Designing an antibody against a bacterial acylphosphatase

Our target is a bacterial acylphosphatase, a small enzyme that hydrolyzes acyl phosphates. The site we are looking at spans one face of a helix and the strands beside it, where leucines lie among charged and polar side chains.

Here is the target sequence: MQGAVLIEARRIRVTGRVQGVGFRYFSCEQARRQGLLGWVQNEPDGAVTGWLQGNTEAVQRMLLWLEQGPDAARVLLLEVETCELDPGLQGFDIRR

And here is our starting antibody Fv: VH: EVQLVESGGGLVQPGGSLRLSCAASGFDVLYKEMHWVRQAPGKGLEWVASIKLTKGETSYADSVKGRFTISADTSKNTAYLQMNSLRAEDTAVYYCARKLVLFLDYWGQGTLVTVSS VL: DIQMTQSPSSLSASVGDRVTITCRASQSIRSYLAWYQQKPGKAPKLLIYSASTLYSGVPSRFSGSRSGTDFTLTISSLQPEDFATYYCQQYYSLPFTFGQGTKVEIK

The two are predicted to dock like this:
């Protein structure tokens, strides 16, 4: 099979006005639509962090979406790290 | 609207120096990686340097290490390329570009640097 | 450094032709491959990222694909505004590296 599916994992940190604006809800909806595994979580300092795992192309589309965020959000900075795959992920969830 | 405007190019003798500027609008250079890419006349594209201010990180192509310095001034929303010890092979159009997450999406129109006796 | 080998160096084609340009990476770059279009005296314009995803505003006659380390840009029906030089670029790691370009000329 040519072009075997490429899977990757990315850890993210989103800074800006990103809590209390539906960011986790819409991020989760978008990630599930893209077929991604992982999670998003609010941090005490106001950031949102998360894990994106899945098809390389879907991860890149999700990252581009996160740069914009939902209408009510104001994304200032998206930080992205490459990570080892987490084989224990079974879906995409909102964490508290 | 995102815009990048390069300036500071010109004619310079070998061994000379120039400082290029890249004035940005529509985004904050503090929060995006800024890159310089050059193109010698009639030739292809060569990546030169990048800066990520939030991490204090700079990177350079081997062909320019020790001679060029990339920097930025957040108060002017401008990136710079200080070019020292210029050589004839540095003759090129110099583009600045913004990295959107992983790839370069917006490029300036470039500024020509000619290194010639 | 990751070498990007692009072919052909140039080609001649007529309006309406299907055009295929290829690029090979010297090692795996996954799908971290962009295609640019450059017209004389202008900066490169992003056409495709992630090997196959069209950038915003790019006409659907452009498409990209990947097979291993081989990447293809296809223009399904060449238009007058498509006569230009095309570059592939890997963004998997620094230094970013480009193919040497493919000039598409009118026949």
């Amino acid at each position: 099979m040519q072009g075997a599916v490429l899977i990757e994992a990315r850890r993210i940190r989103v800074t800006g006005r990103v809590q209390g604006v539906g960011f986790r809800y819409f991020s989760c909806e978008q990630a599930r639509r893209q077929g991604l595994l992982g999670w998003v979580q609010n941090e005490p300092d106001g950031a949102v962090t998360g894990w994106l795992q899945g098809n390389t192309e879907a991860v890149q589309r999700m990252l581009l979406w996160l740069e914009q965020g939902p209408d009510a959000a104001r994304v200032l900075l998206l930080e992205v790290e490459t990570c080892e795959l987490d084989p224990g992920l079974q879906g995409f969830d909102i964490r508290r | 609207e995102v815009q990048l405007v390069e300036s500071g190019g010109g004619l310079v003798q070998p061994g000379g120096s120039l400082r290029l500027s890249c004035a940005a609008s529509g985004f904050d250079v503090l929060y995006k990686e800024m890159h310089w890419v050059r193109q010698a006349p009639g030739k292809g594209l060569e990546w030169v340097a990048s800066i990520k201010l939030t991490k204090g990180e700079t990177s350079y192509a081997d062909s320019v290490k020790g001679r060029f310095t990339i920097s930025a001034d957040t108060s002017k929303n401008t990136a710079y390329l200080q070019m020292n010890s210029l050589r004839a092979e540095d003759t090129a159009v110099y583009y600045c570009a913004r990295k959107l997450v992983l790839f370069l999406d917006y490029w300036g129109q470039g500024t020509l640097v000619t290194v010639s006796s | 450094d990751i070498q990007m080998t692009q072919s052909p160096s140039s080609l001649s084609a007529s309006v309406g032709d299907r055009v295929t340009i290829t690029c090979r990476a010297s090692q795996s770059i996954r799908s971290y491959l962009a295609w640019y279009q450059q017209k004389p005296g202008k900066a490169p314009k992003l056409l495709i990222y992630s090997a196959s995803t069209l950038y915003s505003g790019v006409p659907s006659r452009f498409s990209g694909s990947r097979s291993g380390t081989d990447f293809t840009l296809t223009i399904s029906s060449l238009q007058p505004e498509d006569f230009a030089t095309y570059y592939c670029q890997q963004y998997y790691s620094l230094p970013f590296t480009f193919g040497q370009g493919t000039k598409v000329e009118i026949k």

The prefixes H: and L: mark the antibody's heavy and light chains, and residues without a prefix belong to the target. Numbering runs sequentially along each chain. Every structure and effect we discuss is computed, and none has been confirmed by experiment. Each design is made from, and compared with, the best one so far, which we call the baseline.

1. We begin with L:Y91R in CDR-L3, where the tyrosine lies against Q60 on the helix and hydrogen-bonds to it. If L:Y91R is introduced, binding is predicted to weaken sharply. The variant has no reliable placement on the target, so we cannot read its contacts. Arginine can donate hydrogen bonds, but a flexible, charged chain is probably a poor stand-in for the ring.

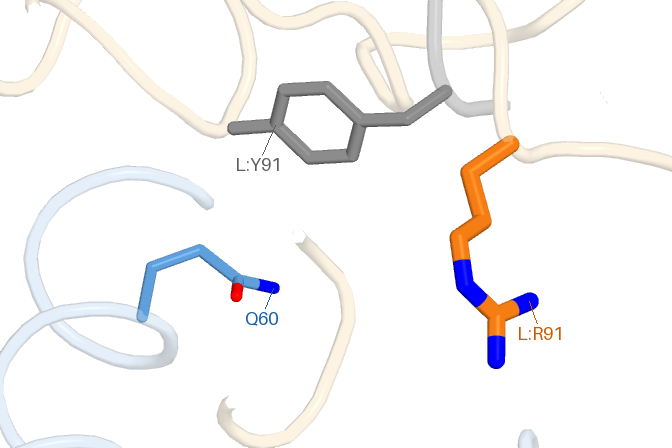
L:Y91R is shown beside Q60, with the old side chain in gray, the new one in orange and the target in blue. Throughout, dashed lines are the polar contacts of just the one model drawn; the text counts only contacts that most of the models share.

2. H:Y31H is in CDR-H1, where the tyrosine rests on the strand leucines L76 and L77. Should the binder carry H:Y31H, its predicted affinity falls steeply. The modelled complex becomes too uncertain to interpret. Histidine is smaller and more polar than tyrosine, which may make it a poorer cover for this hydrophobic patch.

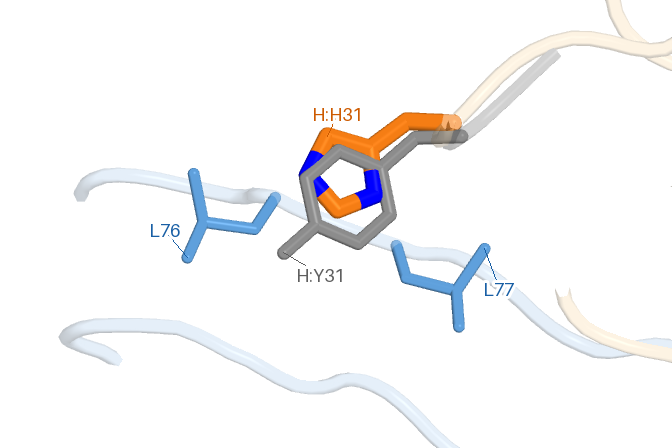
H:Y31H is shown near L76 and L77, with the variant laid onto the baseline's pose.

3. With L:Y32W we move to CDR-L1. This tyrosine hydrogen-bonds to the strand residues E8 and R10, and leans on both of them and on T56. Swapped into the baseline, L:Y32W severely impairs predicted binding, and no trustworthy pose emerges. Tryptophan is bulkier and lacks the hydroxyl, so a ring alone seems insufficient here.

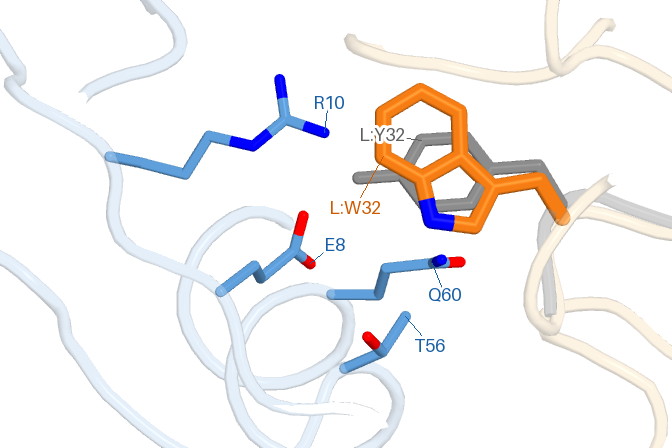
L:Y32W is shown among E8, R10, T56 and Q60.

4. L:S50I replaces a CDR-L2 serine that touches Q60 and hydrogen-bonds to it. Applied to this binder, L:S50I is predicted to be beneficial, and it becomes our baseline. Isoleucine gives up the hydrogen bond but lies across E57, Q60 and R61, plausibly burying the carbon-rich stems of these polar side chains. The neighbors adjust too. H:L102 reaches L63, H:F103 reaches L64, and L:S31 replaces L:S52 as the hydrogen-bond partner of E57, while L:Y32 loses touch with T56.

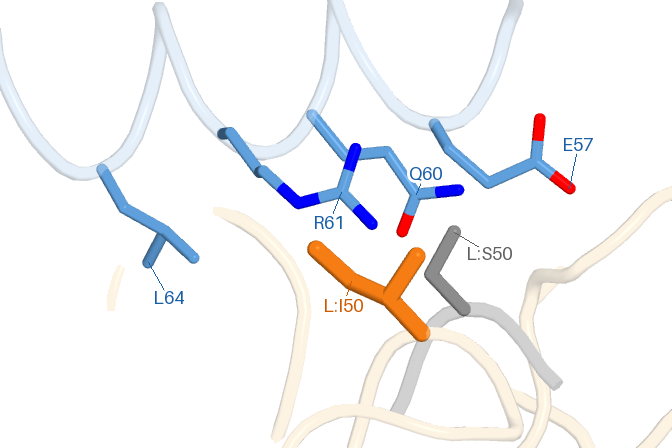
L:S50I is shown with E57, Q60, R61 and L64.

5. H:Y31Q returns us to the tyrosine on L76 and L77. If we introduce H:Y31Q, what we see is looser predicted binding. Glutamine still touches both leucines, so the contacts alone do not explain the loss. Taken with the histidine result, it suggests that this patch prefers a broad, largely nonpolar surface.

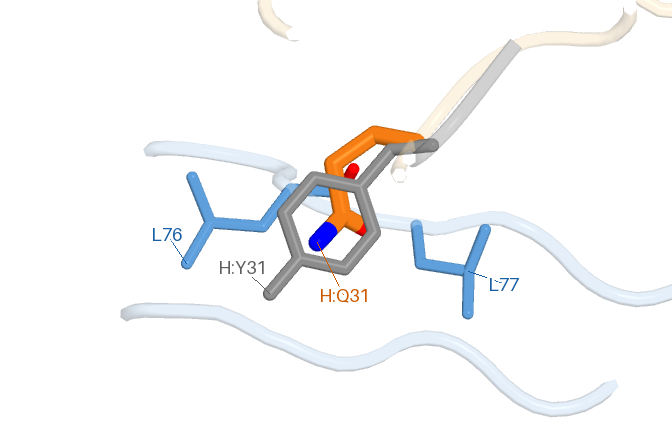
H:Y31Q is shown next to L76 and L77.

6. H:F103L changes a CDR-H3 phenylalanine that sits against L64 on the helix. If H:F103L is introduced, binding is expected to stay about the same, so we keep the phenylalanine. Leucine preserves the contact. H:V101 and H:L102 also meet L64 as H:L100 leaves it, and L:S31 gains a backbone hydrogen bond with Q60. Either hydrophobic side chain appears to serve.

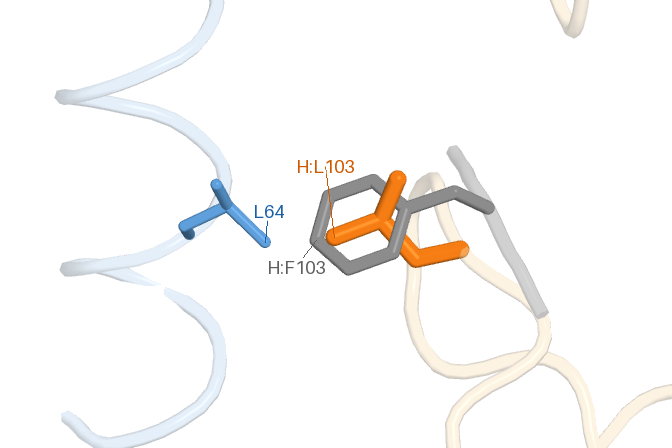
H:F103L is shown next to L64.

7. L:Y32E alters the tyrosine that bonds to E8 and R10 and, in this baseline, also touches Q60. Should the binder carry L:Y32E, its computed affinity falls. Glutamate forms a salt bridge with R10, but it also sits close to the negative E8. Meanwhile L:R30 comes near the positive R10, H:V101 gains L64 and H:L102 loses L63. Repulsion and the missing ring probably outweigh the new salt bridge.

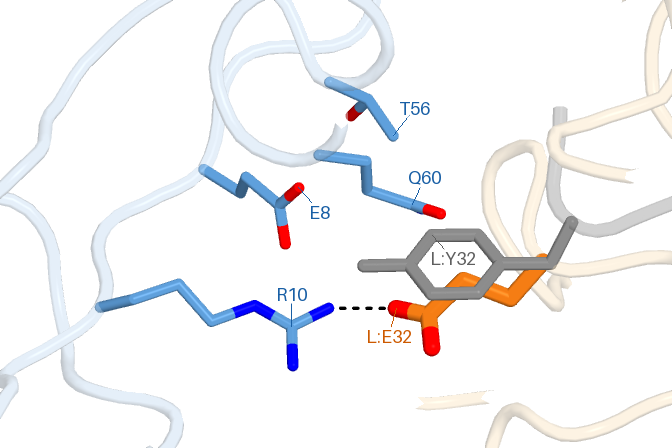
L:Y32E is shown among E8, R10, T56 and Q60.

8. H:L100F enlarges a CDR-H3 leucine that contacts L64 and E67. Swapped into the baseline, H:L100F impairs predicted binding. Phenylalanine keeps both partners, and H:V101 picks up L64, but H:V101 loses L78 and H:L102 loses L63. The extra bulk may stop the rest of the loop from settling onto the target.

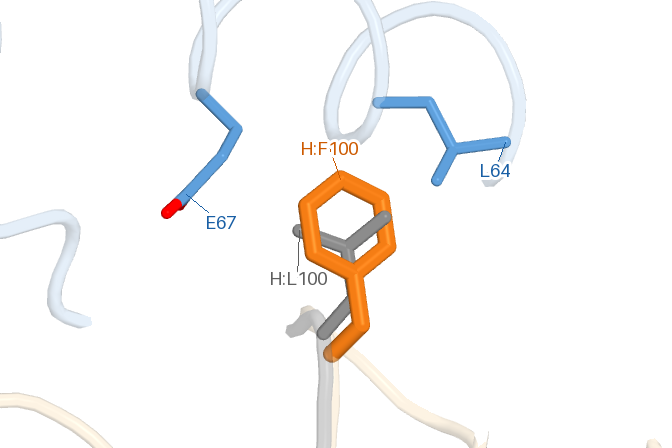
H:L100F is shown with L64 and E67.

9. L:Y32R puts a positive charge in place of the tyrosine that meets E8, R10 and Q60. Applied to this binder, L:Y32R is predicted to be highly detrimental, and the model cannot place the antibody with any certainty. Arginine might pair with E8, but it would also face R10. With opposite charges side by side on the target, either charge on the binder is likely to meet some repulsion.

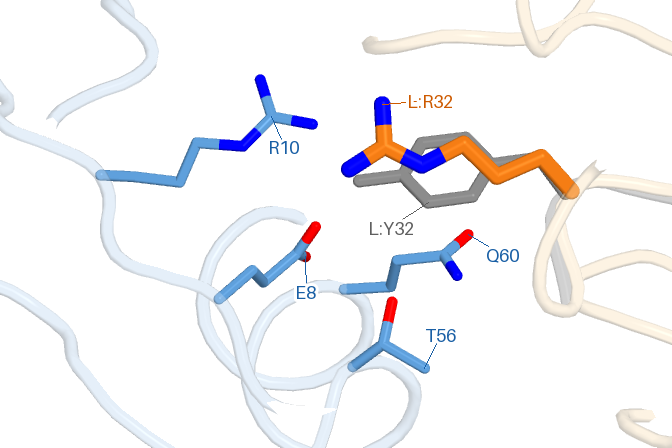
L:Y32R is shown near E8, R10, T56 and Q60, with the variant laid onto the baseline's pose.

10. L:Y91H puts a smaller ring where tyrosine hydrogen-bonds to Q60. If we introduce L:Y91H, what we see is much looser predicted binding, without a dependable structure to inspect. Histidine can form hydrogen bonds, but it may be too short to reach the same partner.

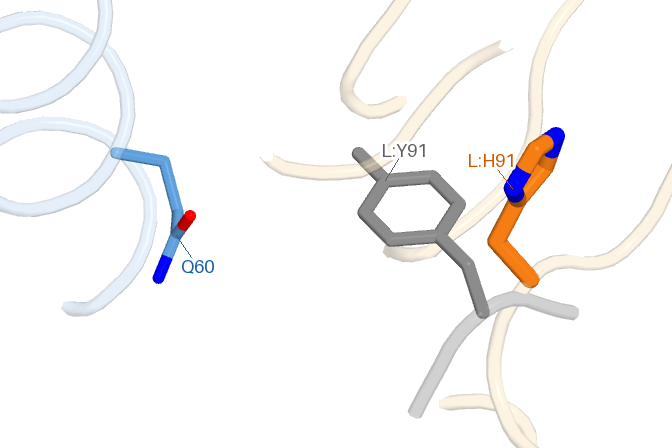
L:Y91H is shown beside Q60.

11. L:Y32Q offers a neutral amide in place of the tyrosine at E8, R10 and Q60. If L:Y32Q is introduced, binding is predicted to weaken greatly, and the pose is unresolved. So charge cannot be the whole story. The target seems to favor tyrosine's combination of a flat ring and a hydroxyl that both donates and accepts hydrogen bonds. Why glutamate loses less than glutamine is uncertain, though its bridge to R10 may help.

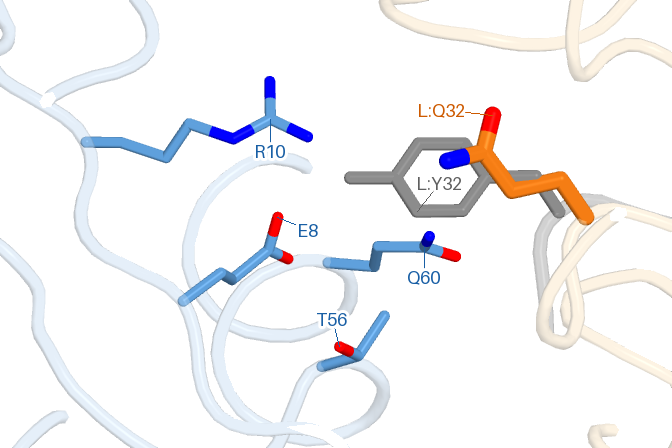
L:Y32Q is shown among E8, R10, T56 and Q60.

12. L:R30L changes a CDR-L1 arginine that, in this baseline, touches L6 and T56 and makes a salt bridge with E8. Should the binder carry L:R30L, its predicted affinity rises, and we carry it forward alongside L:S50I. Leucine keeps L6 and T56 and now rests against E8, with no contacts changing elsewhere. A salt bridge on a protein surface competes with water and may be worth less here than a compact hydrophobic contact.

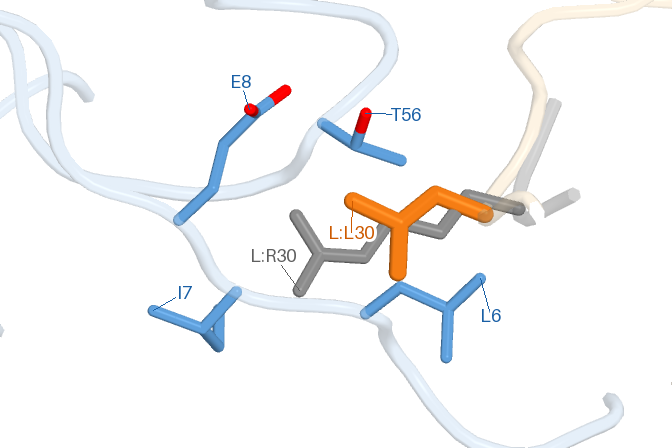
L:R30L is shown with L6, I7, E8 and T56.

13. H:K32S shortens the CDR-H1 lysine that makes a salt bridge with E67 on the helix. Swapped into the baseline, H:K32S strongly impairs predicted binding and leaves no credible pose. Serine has neither the charge nor the reach of lysine, so this bridge may be an anchor in a way that the one to E8 is not.

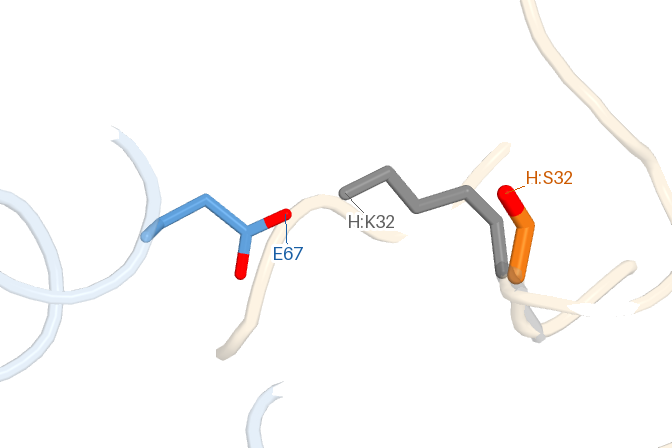
H:K32S is shown near E67, with the variant laid onto the baseline's pose.

14. L:Y91Q takes us back to the tyrosine bonded to Q60. Applied to this binder, L:Y91Q is predicted to be very detrimental, again with no reliable placement. Arginine, histidine and glutamine can all form hydrogen bonds, yet none replaces tyrosine. Its length and rigidity probably matter, and it may also support the surrounding loops.

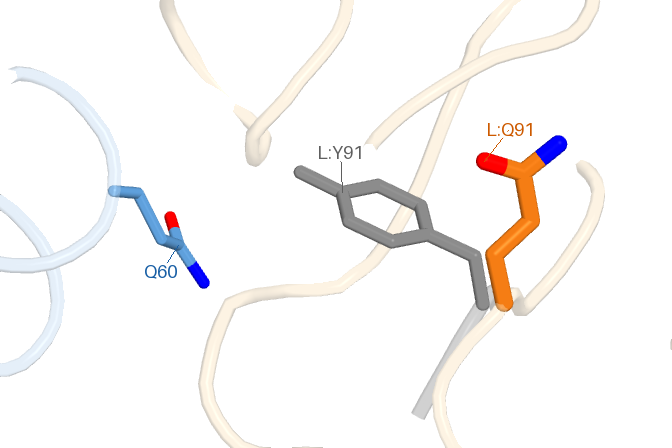
L:Y91Q is shown beside Q60.

15. H:L102V trims a CDR-H3 leucine that lies against Q60 and L63. If we introduce H:L102V, what we see is looser predicted binding. Valine only grazes those residues, and although H:V101 picks up L63, L:I50 loses R61. This position appears to need leucine's extra reach to meet the helix.

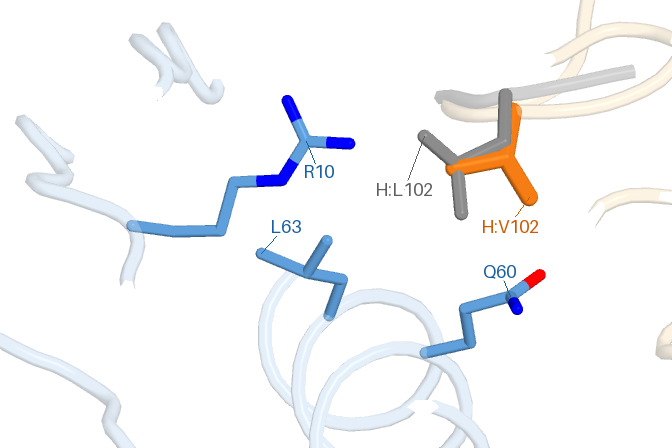
H:L102V is shown with R10, Q60 and L63.

16. L:T53S removes a methyl group from a CDR-L2 threonine that hydrogen-bonds to R61. If L:T53S is introduced, binding is expected to stay about the same, and the baseline keeps its threonine. Serine makes the same hydrogen bond, which suggests that the methyl adds little.

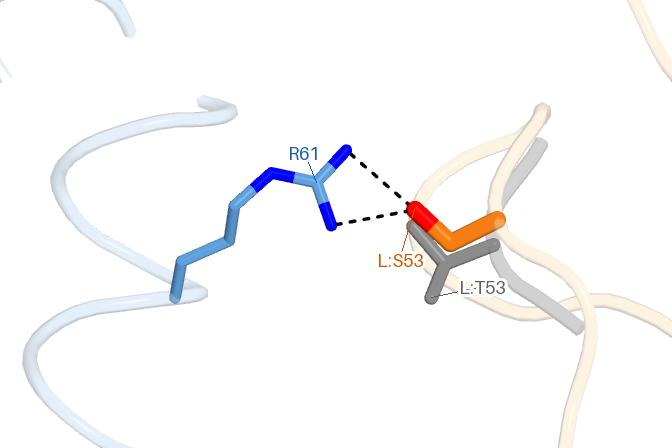
L:T53S is shown next to R61.

17. H:L100S puts a small polar residue in place of the leucine on L64 and E67. Should the binder carry H:L100S, its predicted affinity rises substantially, and we adopt it. Serine itself hardly meets either residue, and the gains come next door. H:V101 adds L63 and a backbone hydrogen bond with E67, while H:L102 adds L64. Since phenylalanine here does worse than leucine and serine does much better, we can infer that less bulk lets the loop seat more closely.

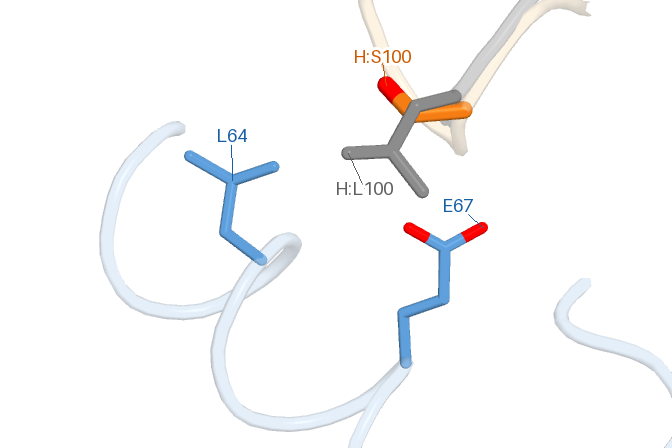
H:L100S is shown with L64 and E67.

The best design overall therefore carries L:S50I/L:R30L/H:L100S. It has a confidently modelled interface and is predicted to bind far better than the starting antibody.

Here is its sequence: VH: EVQLVESGGGLVQPGGSLRLSCAASGFDVLYKEMHWVRQAPGKGLEWVASIKLTKGETSYADSVKGRFTISADTSKNTAYLQMNSLRAEDTAVYYCARKSVLFLDYWGQGTLVTVSS VL: DIQMTQSPSSLSASVGDRVTITCRASQSILSYLAWYQQKPGKAPKLLIYIASTLYSGVPSRFSGSRSGTDFTLTISSLQPEDFATYYCQQYYSLPFTFGQGTKVEIK

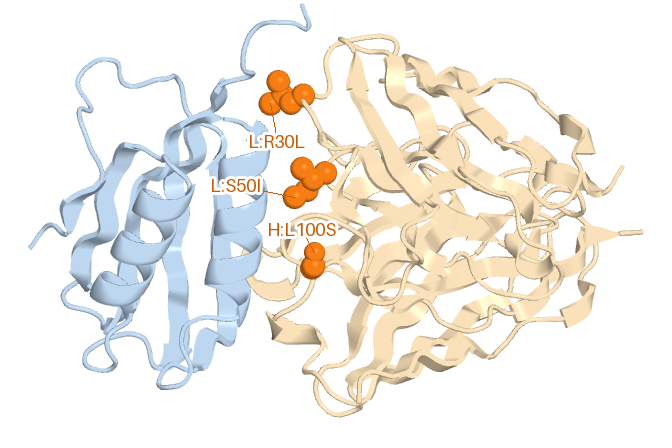
The whole final complex is shown with the target in pale blue, the binder in pale orange and the side chains that differ from the start as orange spheres.

So what does this target want from a binder? On the helix, the predictions favor hydrophobic cover from CDR-H3. H:V101 spans L63, L64, E67 and the nearby strand residue L78, position H:102 does better with leucine than valine, and H:103 accepts phenylalanine or leucine. A small residue at H:100 seems to give them room. Nonpolar side chains are also favored at L:50, across E57, Q60 and R61, and at L:30, against L6, E8 and T56.

Around these, the predictions favor keeping H:K32 paired with E67, L:Y91 bonded to Q60, L:Y32 bonded to E8 and R10, and H:Y31 over L76. Threonine and serine serve about equally at L:53. The final model also places H:T54 on L77, H:K55 in a salt bridge with E79, L:Y49 on L64 and L:R66 on L6, and gives L:S31 a backbone hydrogen bond with Q60, though no substitution tests these.

The predictions argue against bulk at H:100, shortening H:L102, losing the lysine at H:32, placing a charge at L:32 beside the E8 and R10 pair, and trading the tyrosines at H:31, L:32 or L:91 for any of the alternatives we have seen.